Substitutions in a nanobody against a Chitinophaga skermanii protein

The binder covered a surface made up of two strands, a short loop following a helix, and the C-terminal tail of the target sequence. The target was a phage integrase SAM-like domain-containing protein from Chitinophaga skermanii, possibly a single domain of it, and the binder was a nanobody (VHH). All structures and effects reported here came from computational prediction, and none was measured.

Target sequence: MHTTIFKEIWQRDIMPLQGTTIKTQTRQLTNEIVAVTGTHLTRISSNHRESSIPYEKFEIVFNELLKNGTITRKQIDTLNKSIHPKIRAASIMMAVFVKVKGTHYIHETGELVWLDSF

Starting nanobody: QVQLQESGGGLVQAGGSLRLSCAASGSTFIIIGMGWYRQAPGKEREFVAGINLNLDANYADSVKGRFTISRDNDTVYLQMNSLKPEDTAVYYCAAKLFRGGGVVNRETYWGQGTQVTVSS

Residues were numbered sequentially along each chain, without an antibody numbering scheme. In the starting model, the binder's CDR1 lay against target I106 and L115, and CDR2 met target T103, H104 and L115. CDR3 reached from target G69 and T70 across the strands to target D116 and F118, the last of which also touched framework F47. Every substitution was made in the binder, and each variant was built on and compared with the best design so far, called the reference.

Variant 1. F98Y added a hydroxyl to a CDR3 ring that had rested on target I106, E111 and V113. The modelled interaction was essentially unchanged, and the starting design remained the reference. Y98 kept those contacts, reached target T70 and formed a hydrogen bond with target E111. A bond to an exposed carboxylate competes with water, which may explain why it brought no clear gain.

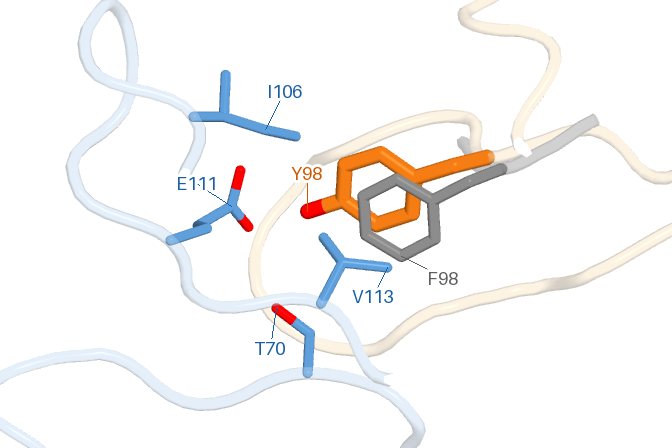
F98Y is shown with target T70, I106, E111 and V113, with the old side chain in gray, the new one in orange and target residues in blue. The close-ups each come from a single predicted structure, whose polar contacts are dashed; the discussion ignores those that don't recur across predictions.

Variant 2. L53Y and N58F in CDR2 were combined with G100Q in CDR3. L53 had packed against target H104, while N58 and G100 had only grazed target F118 and E111, respectively. The set was expected to reduce affinity and was dropped. No reliable binding pose emerged, so the new contacts could not be read. All three side chains were larger, making crowding plausible, but none could be singled out.

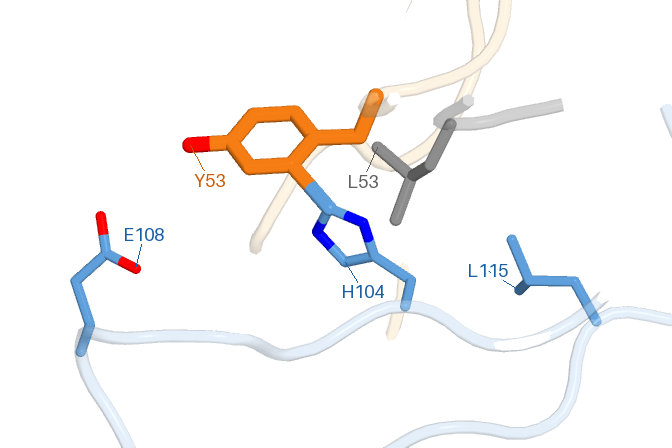
L53Y is shown with target H104, E108 and L115.

Variant 3. L53W, N54Y and N58D all fell in CDR2. Before the change, L53 lay on target H104 and N58 brushed target F118. N54 hydrogen-bonded to target H104 and the backbone of target T103, and also touched target L115. The combination was computed to be unfavorable and was not kept. Again the model could not place the binder with confidence. Adjacent large rings may have fitted poorly against the strand, although the acid at position 58 could also have contributed.

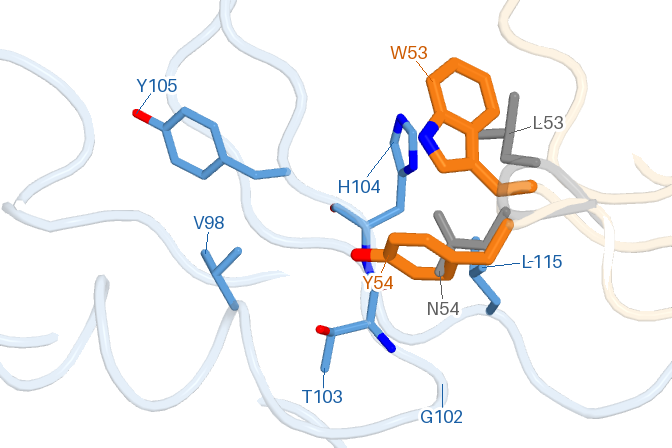
N54Y and L53W are overlaid on the earlier design's pose, near target T103, H104, Y105 and L115.

Variant 4. E107K reversed the charge of a CDR3 residue that had no consistent contact with the target. Predicted affinity stayed about level, and the reference stood. The lysine found no steady partner either, so the position was probably too far from the target for its charge to matter much.

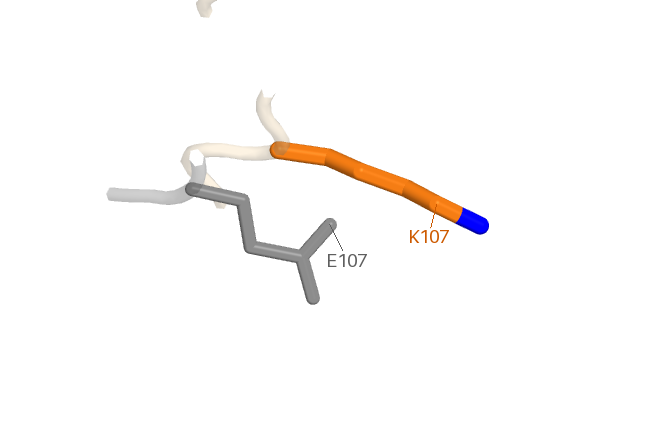
E107K is shown, with no target residue near enough to be drawn.

Variant 5. G33V placed a branched side chain in CDR1, where glycine had made only glancing contact with target F118. The modelled interaction got stronger, and this variant became the reference. V33 packed against target D116 and F118, probably filling space that glycine had left empty beside the tail. The gain came even though binder R106 lost its hydrogen bonds to the backbone of target G69 and W114 in this model.

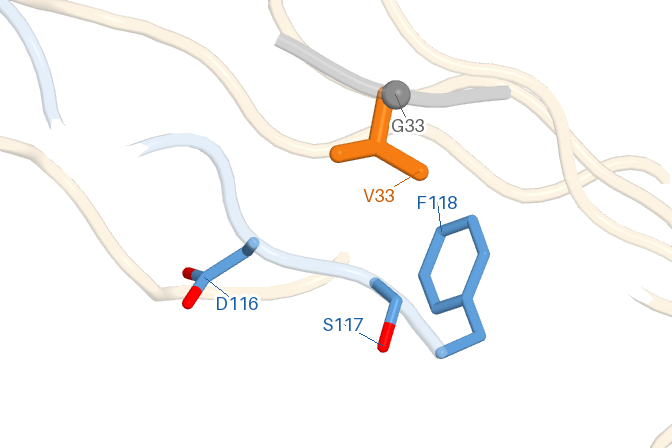
G33V is shown with target D116, S117 and F118.

Variant 6. N52D in CDR2 was introduced with L97E and F98Y in CDR3. N52 had touched target L115, L97 had no steady partner, and F98 lay across target T70, I106, E111 and V113. Together they were expected to enhance affinity, and all three were carried forward. D52 stayed on target L115, E97 made no lasting contact, and Y98 hydrogen-bonded to target E111 while resting on target I106 and V113.

Elsewhere, binder N58 and K96 gained hydrogen bonds to the backbone of target F118 and D116, respectively, and binder T108 met target F118. Some packing by binder V33, N54 and V104 was lost. A better-seated tail may explain the gain, but no single substitution could be credited, and F98Y alone had been neutral in the starting design.

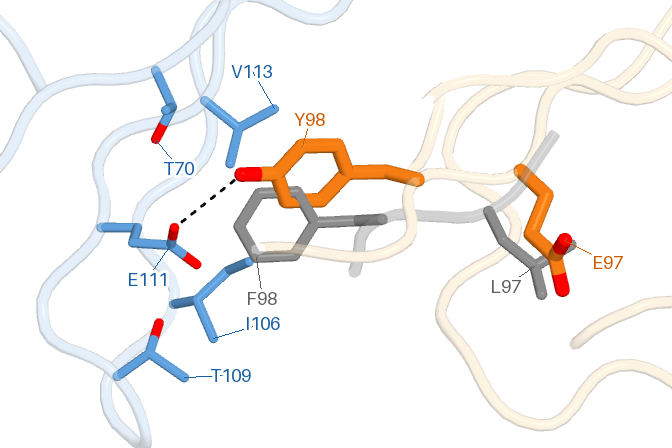
F98Y and L97E are shown with target T70, I106, T109, E111 and V113.

Variant 7. L53I moved the branch point of the CDR2 side chain that lay against target H104. This was computed to be favorable, and the variant replaced the reference. I53 touched both target H104 and L115, and binder Y98 regained packing against target E111. Isoleucine matches leucine in size and hydrophobicity, so the benefit probably came from a shape better able to bridge the strand and the tail.

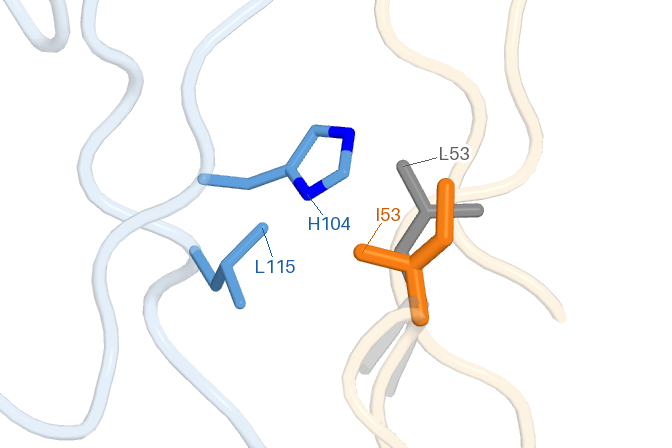
L53I is shown with target H104 and L115.

Variant 8. G35E put an acid at the end of CDR1, where glycine had just brushed target F118. The modelled interaction became much weaker, and the substitution was discarded. E35 itself hardly reached target F118, and the binder shifted, with its I32 and D52 gaining contact with target H104. Binder V33, Y37 and D52 lost packing on target S117, F118 and L115, respectively. The glutamate probably brought both bulk and a poorly solvated charge into the space around the terminal phenylalanine.

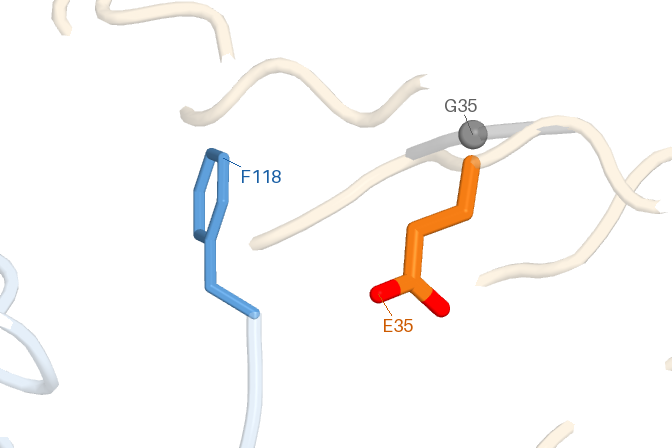
G35E is shown with target F118, with the old binder superimposed on the new pose.

Variant 9. L55G in CDR2 accompanied N105D and T108I in CDR3. Of the original residues, only T108 had a steady contact, with target F118. No appreciable change in affinity was predicted, so the reference was retained. I108 also lay against target F118, and G55 and D105 remained without stable partners. Extra hydrophobicity at position 108 apparently offered little, though offsetting effects could not be excluded.

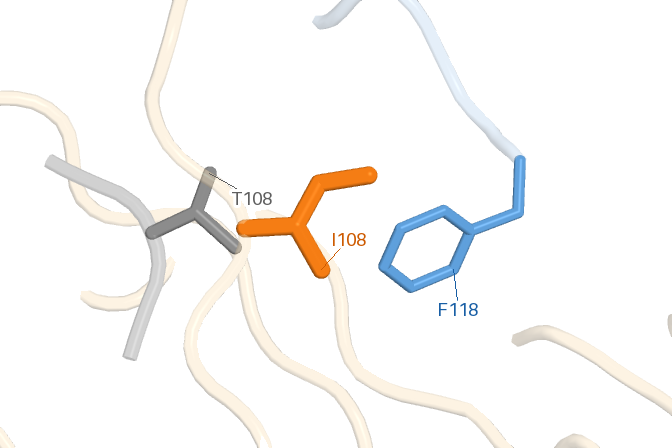
T108I is shown with target F118.

Variant 10. G101A added a methyl group to a CDR3 residue whose backbone hydrogen-bonded to target E111. The effect was computed to be neutral, and glycine was kept. A101 lost that bond and only skimmed target N68, T70 and E111. Binder Y98 traded packing on target E111 for T70, and binder V103 no longer packed on target N68. This edge of the interface seemed able to rearrange at little cost.

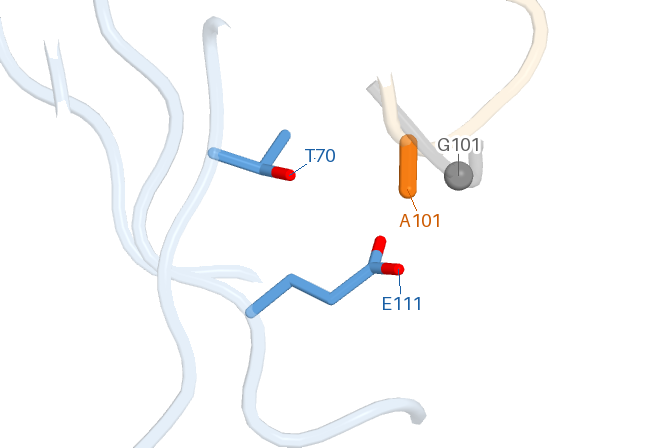
G101A is shown with target T70 and E111.

Variant 11. N54W replaced the CDR2 amide that hydrogen-bonded to target H104 and the backbone of target T103. It was expected to reduce affinity sharply and was not adopted. The prediction yielded no dependable pose. Tryptophan probably could neither reproduce the amide's bonds nor fit its space, a reading consistent with variant 3, which had tyrosine here.

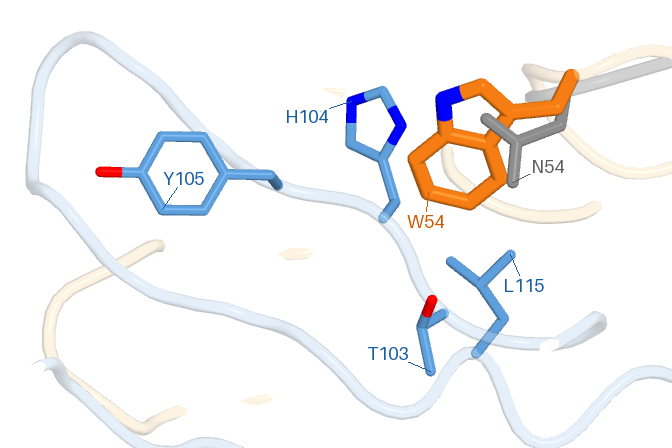
N54W is overlaid on the earlier design's pose, near target T103, H104, Y105 and L115.

Variant 12. G35F introduced an aromatic ring at the CDR1 glycine that lightly touched target F118. This was computed to be highly unfavorable, and the reference stayed in place. F35 met target S117, but binder V33 lost target L115 and F118, and binder Y37 also lost target F118. Since an acid and a hydrophobic ring had both done badly, the likely common cause was bulk in a space the tail needed.

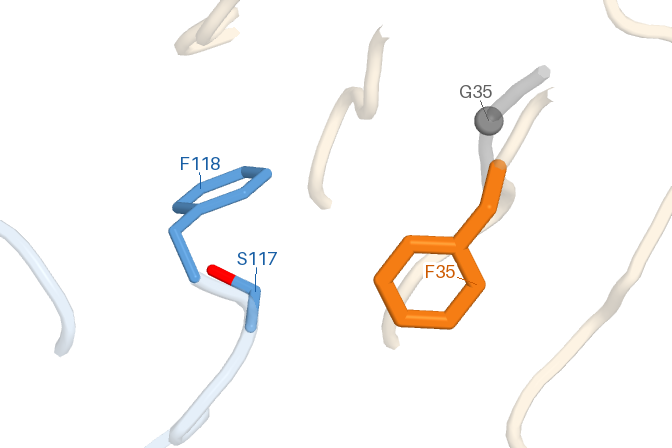
G35F is shown with target S117 and F118.

Variant 13. L55G, now tested alone, removed a CDR2 side chain with no regular target contact. The modelled interaction held roughly steady, and the change was not carried forward. G55 made no steady contact either. As variant 9 had suggested, the leucine appeared to contribute little to the interface.

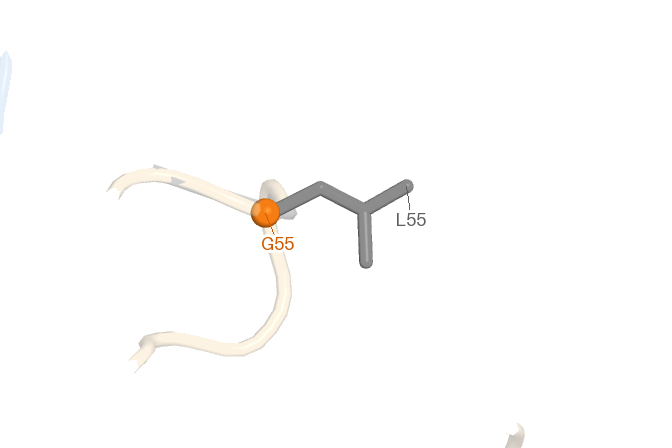
L55G is shown, with no target residue within drawing range.

Variant 14. I53H put a polar ring in place of the CDR2 side chain spanning target H104 and L115. Predicted affinity fell steeply, so isoleucine was retained. H53 hydrogen-bonded to the backbone of target Y105 in a shifted pose, and binder I32 moved onto target H104, I106 and V113. Binder N54 lost its bond to target T103, while binder V33 and D52 lost contacts with the tail. The new bond apparently could not make up for the lost aliphatic fit, in keeping with the poor results of variants carrying tyrosine or tryptophan here.

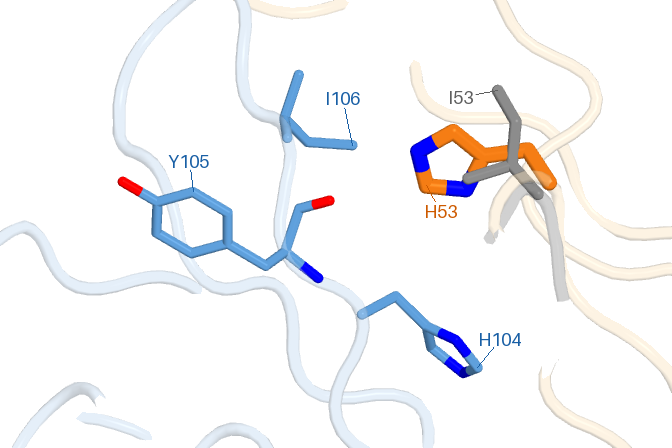
I53H is shown with target H104, Y105 and I106, with the old binder superimposed on the new pose.

Variant 15. A94Y enlarged a residue at the base of CDR3 whose methyl group had packed against target F118. The substitution was computed to be strongly unfavorable and was set aside. Y94 had no consistent target contact, and the pose moved. Target F118 now met binder I32 and Y98, while binder V33 lost target L115, S117 and F118. Tyrosine probably took up the room in which the terminal ring had sat.

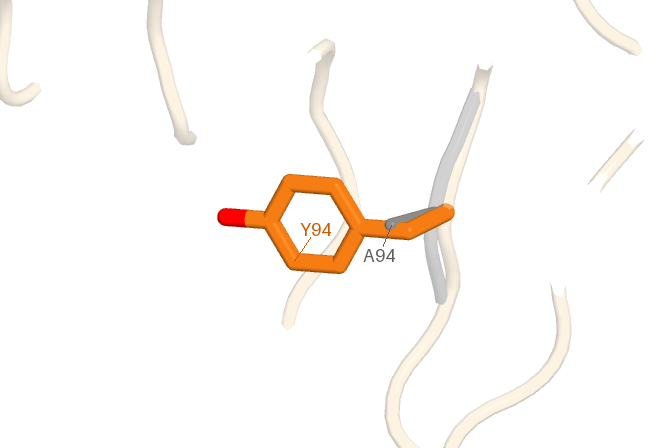
A94Y is shown with the old binder superimposed on the new pose, and no target residue is near enough to be drawn.

Variant 16. V33N, I53L and Y98F changed one residue in each CDR. V33 had lain against target L115, S117 and F118, and I53 against target H104 and L115. Y98 had packed on target I106, E111 and V113 and hydrogen-bonded to E111. The modelled interaction got far weaker, and the reference was unchanged.

N33 bonded to the backbone of target L115 and D116 and still touched F118. L53 reached only target H104, and F98 only target T70 and V113. Binder V103 lost its hold on target N68, which binder V104 now touched, and binder T108 left target F118. Undoing the favorable L53I probably contributed, but the loss could not be divided among the substitutions.

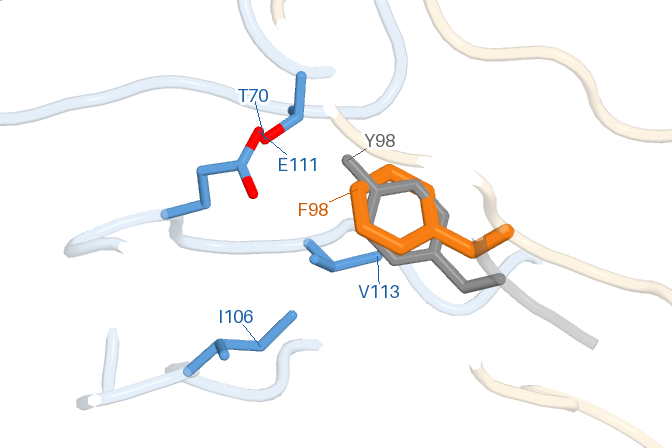
Y98F is shown with target T70, I106, E111 and V113.

Variant 17. R106I replaced a CDR3 arginine that, in the current reference, again hydrogen-bonded to the backbone of target G69 and W114. The change was expected to reduce affinity and was not kept. Binder I106 packed against target L115 as the pose shifted. Binder I32 and V33 both lost target L115, although I32 gained strand contacts and binder Y37 bonded to the backbone of target F118. A short nonpolar side chain cannot span backbone carbonyls as arginine can, which probably allowed the slip.

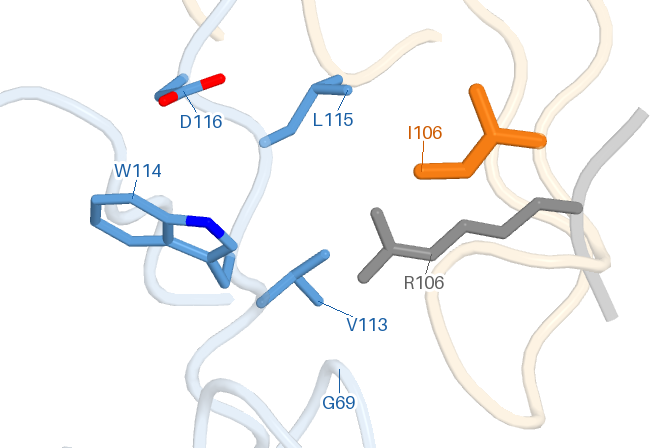
R106I is shown with target G69, V113, W114, L115 and D116.

Variant 18. A57T in CDR2 was joined to N105D and T108I in CDR3. A57 and N105 had no persistent contacts, and T108 touched target F118. Predicted affinity was much the same, and none of these was adopted. I108 preserved the contact with target F118, while T57 and D105 found no steady partners. The backbone hydrogen bond between binder V103 and target N68 disappeared without an evident penalty, again suggesting a forgiving edge.

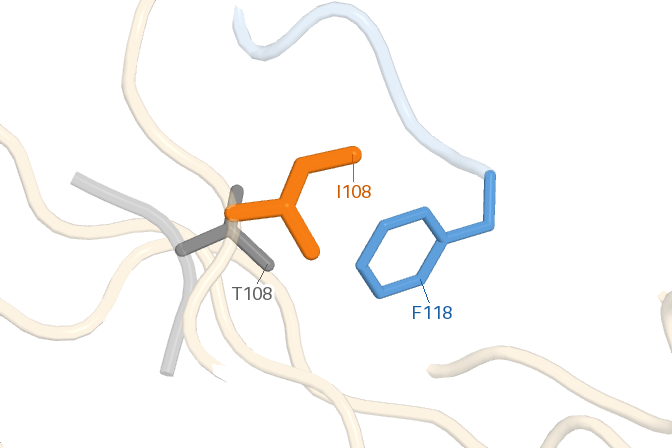
T108I is shown with target F118.

Variant 19. V33N alone put an amide at the CDR1 position that packed against target L115, S117 and F118. The result was computed to be about neutral, and valine stayed. N33 kept contact with target F118 and hydrogen-bonded to the backbone of target L115, while binder F29 gained contact with target I106. Polar bonding may have compensated for lost packing. The large loss in variant 16 therefore probably arose from the other substitutions or from the combination.

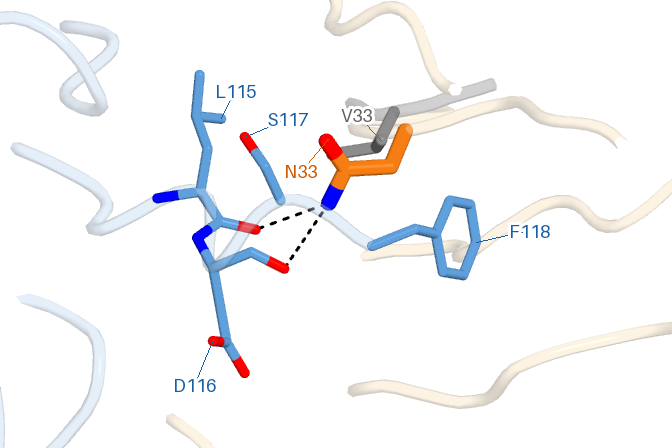
V33N is shown with target L115, D116, S117 and F118.

The best design overall was variant 7, carrying G33V, N52D, L53I, L97E and F98Y. Its modelled interaction was far stronger than that of the starting nanobody, although the predicted interface was only moderately confident.

Final nanobody: QVQLQESGGGLVQAGGSLRLSCAASGSTFIIIVMGWYRQAPGKEREFVAGIDINLDANYADSVKGRFTISRDNDTVYLQMNSLKPEDTAVYYCAAKEYRGGGVVNRETYWGQGTQVTVSS

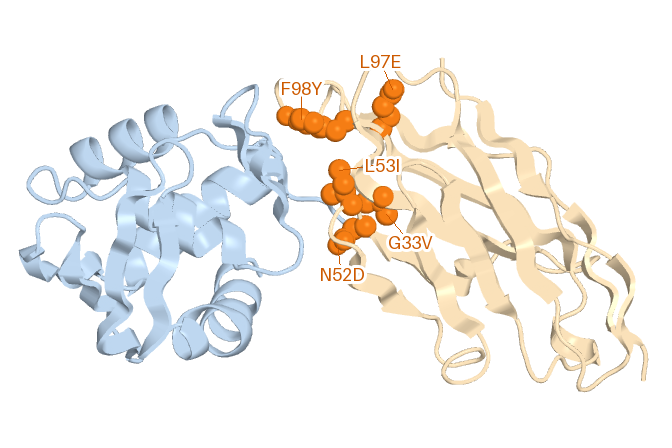
The whole final complex is shown with the target in pale blue, the binder in pale orange and the side chains that differ from the start as orange spheres.

The predictions favored a binder that cradled the target's tail, with target F118 surrounded by binder V33, Y37, F47, A94, K96 and T108, and binder K96 also forming a salt bridge with target D116. Position 33 suited a modest side chain, with valine preferred to glycine and asparagine about equal to valine. Binder G35 and A94 were best left small, apparently to leave room for the target's terminal ring.

Along the strands, the models favored isoleucine at binder position 53 to bridge target H104 and L115, and asparagine at 54 to bond with target T103 and H104. The aromatic residue at binder position 98 covered target I106 and V113, though its hydroxyl had no clear benefit alone. Arginine at binder position 106 was preferred to isoleucine, probably for its bonds to the backbone of target G69 and W114. Binder positions 55, 57, 101, 105, 107 and 108 tolerated the changes tried. The predictions argued mainly against bulk at binder positions 35 and 94, rings at 53 and 54, and new contacts gained at the price of displacing the target's tail.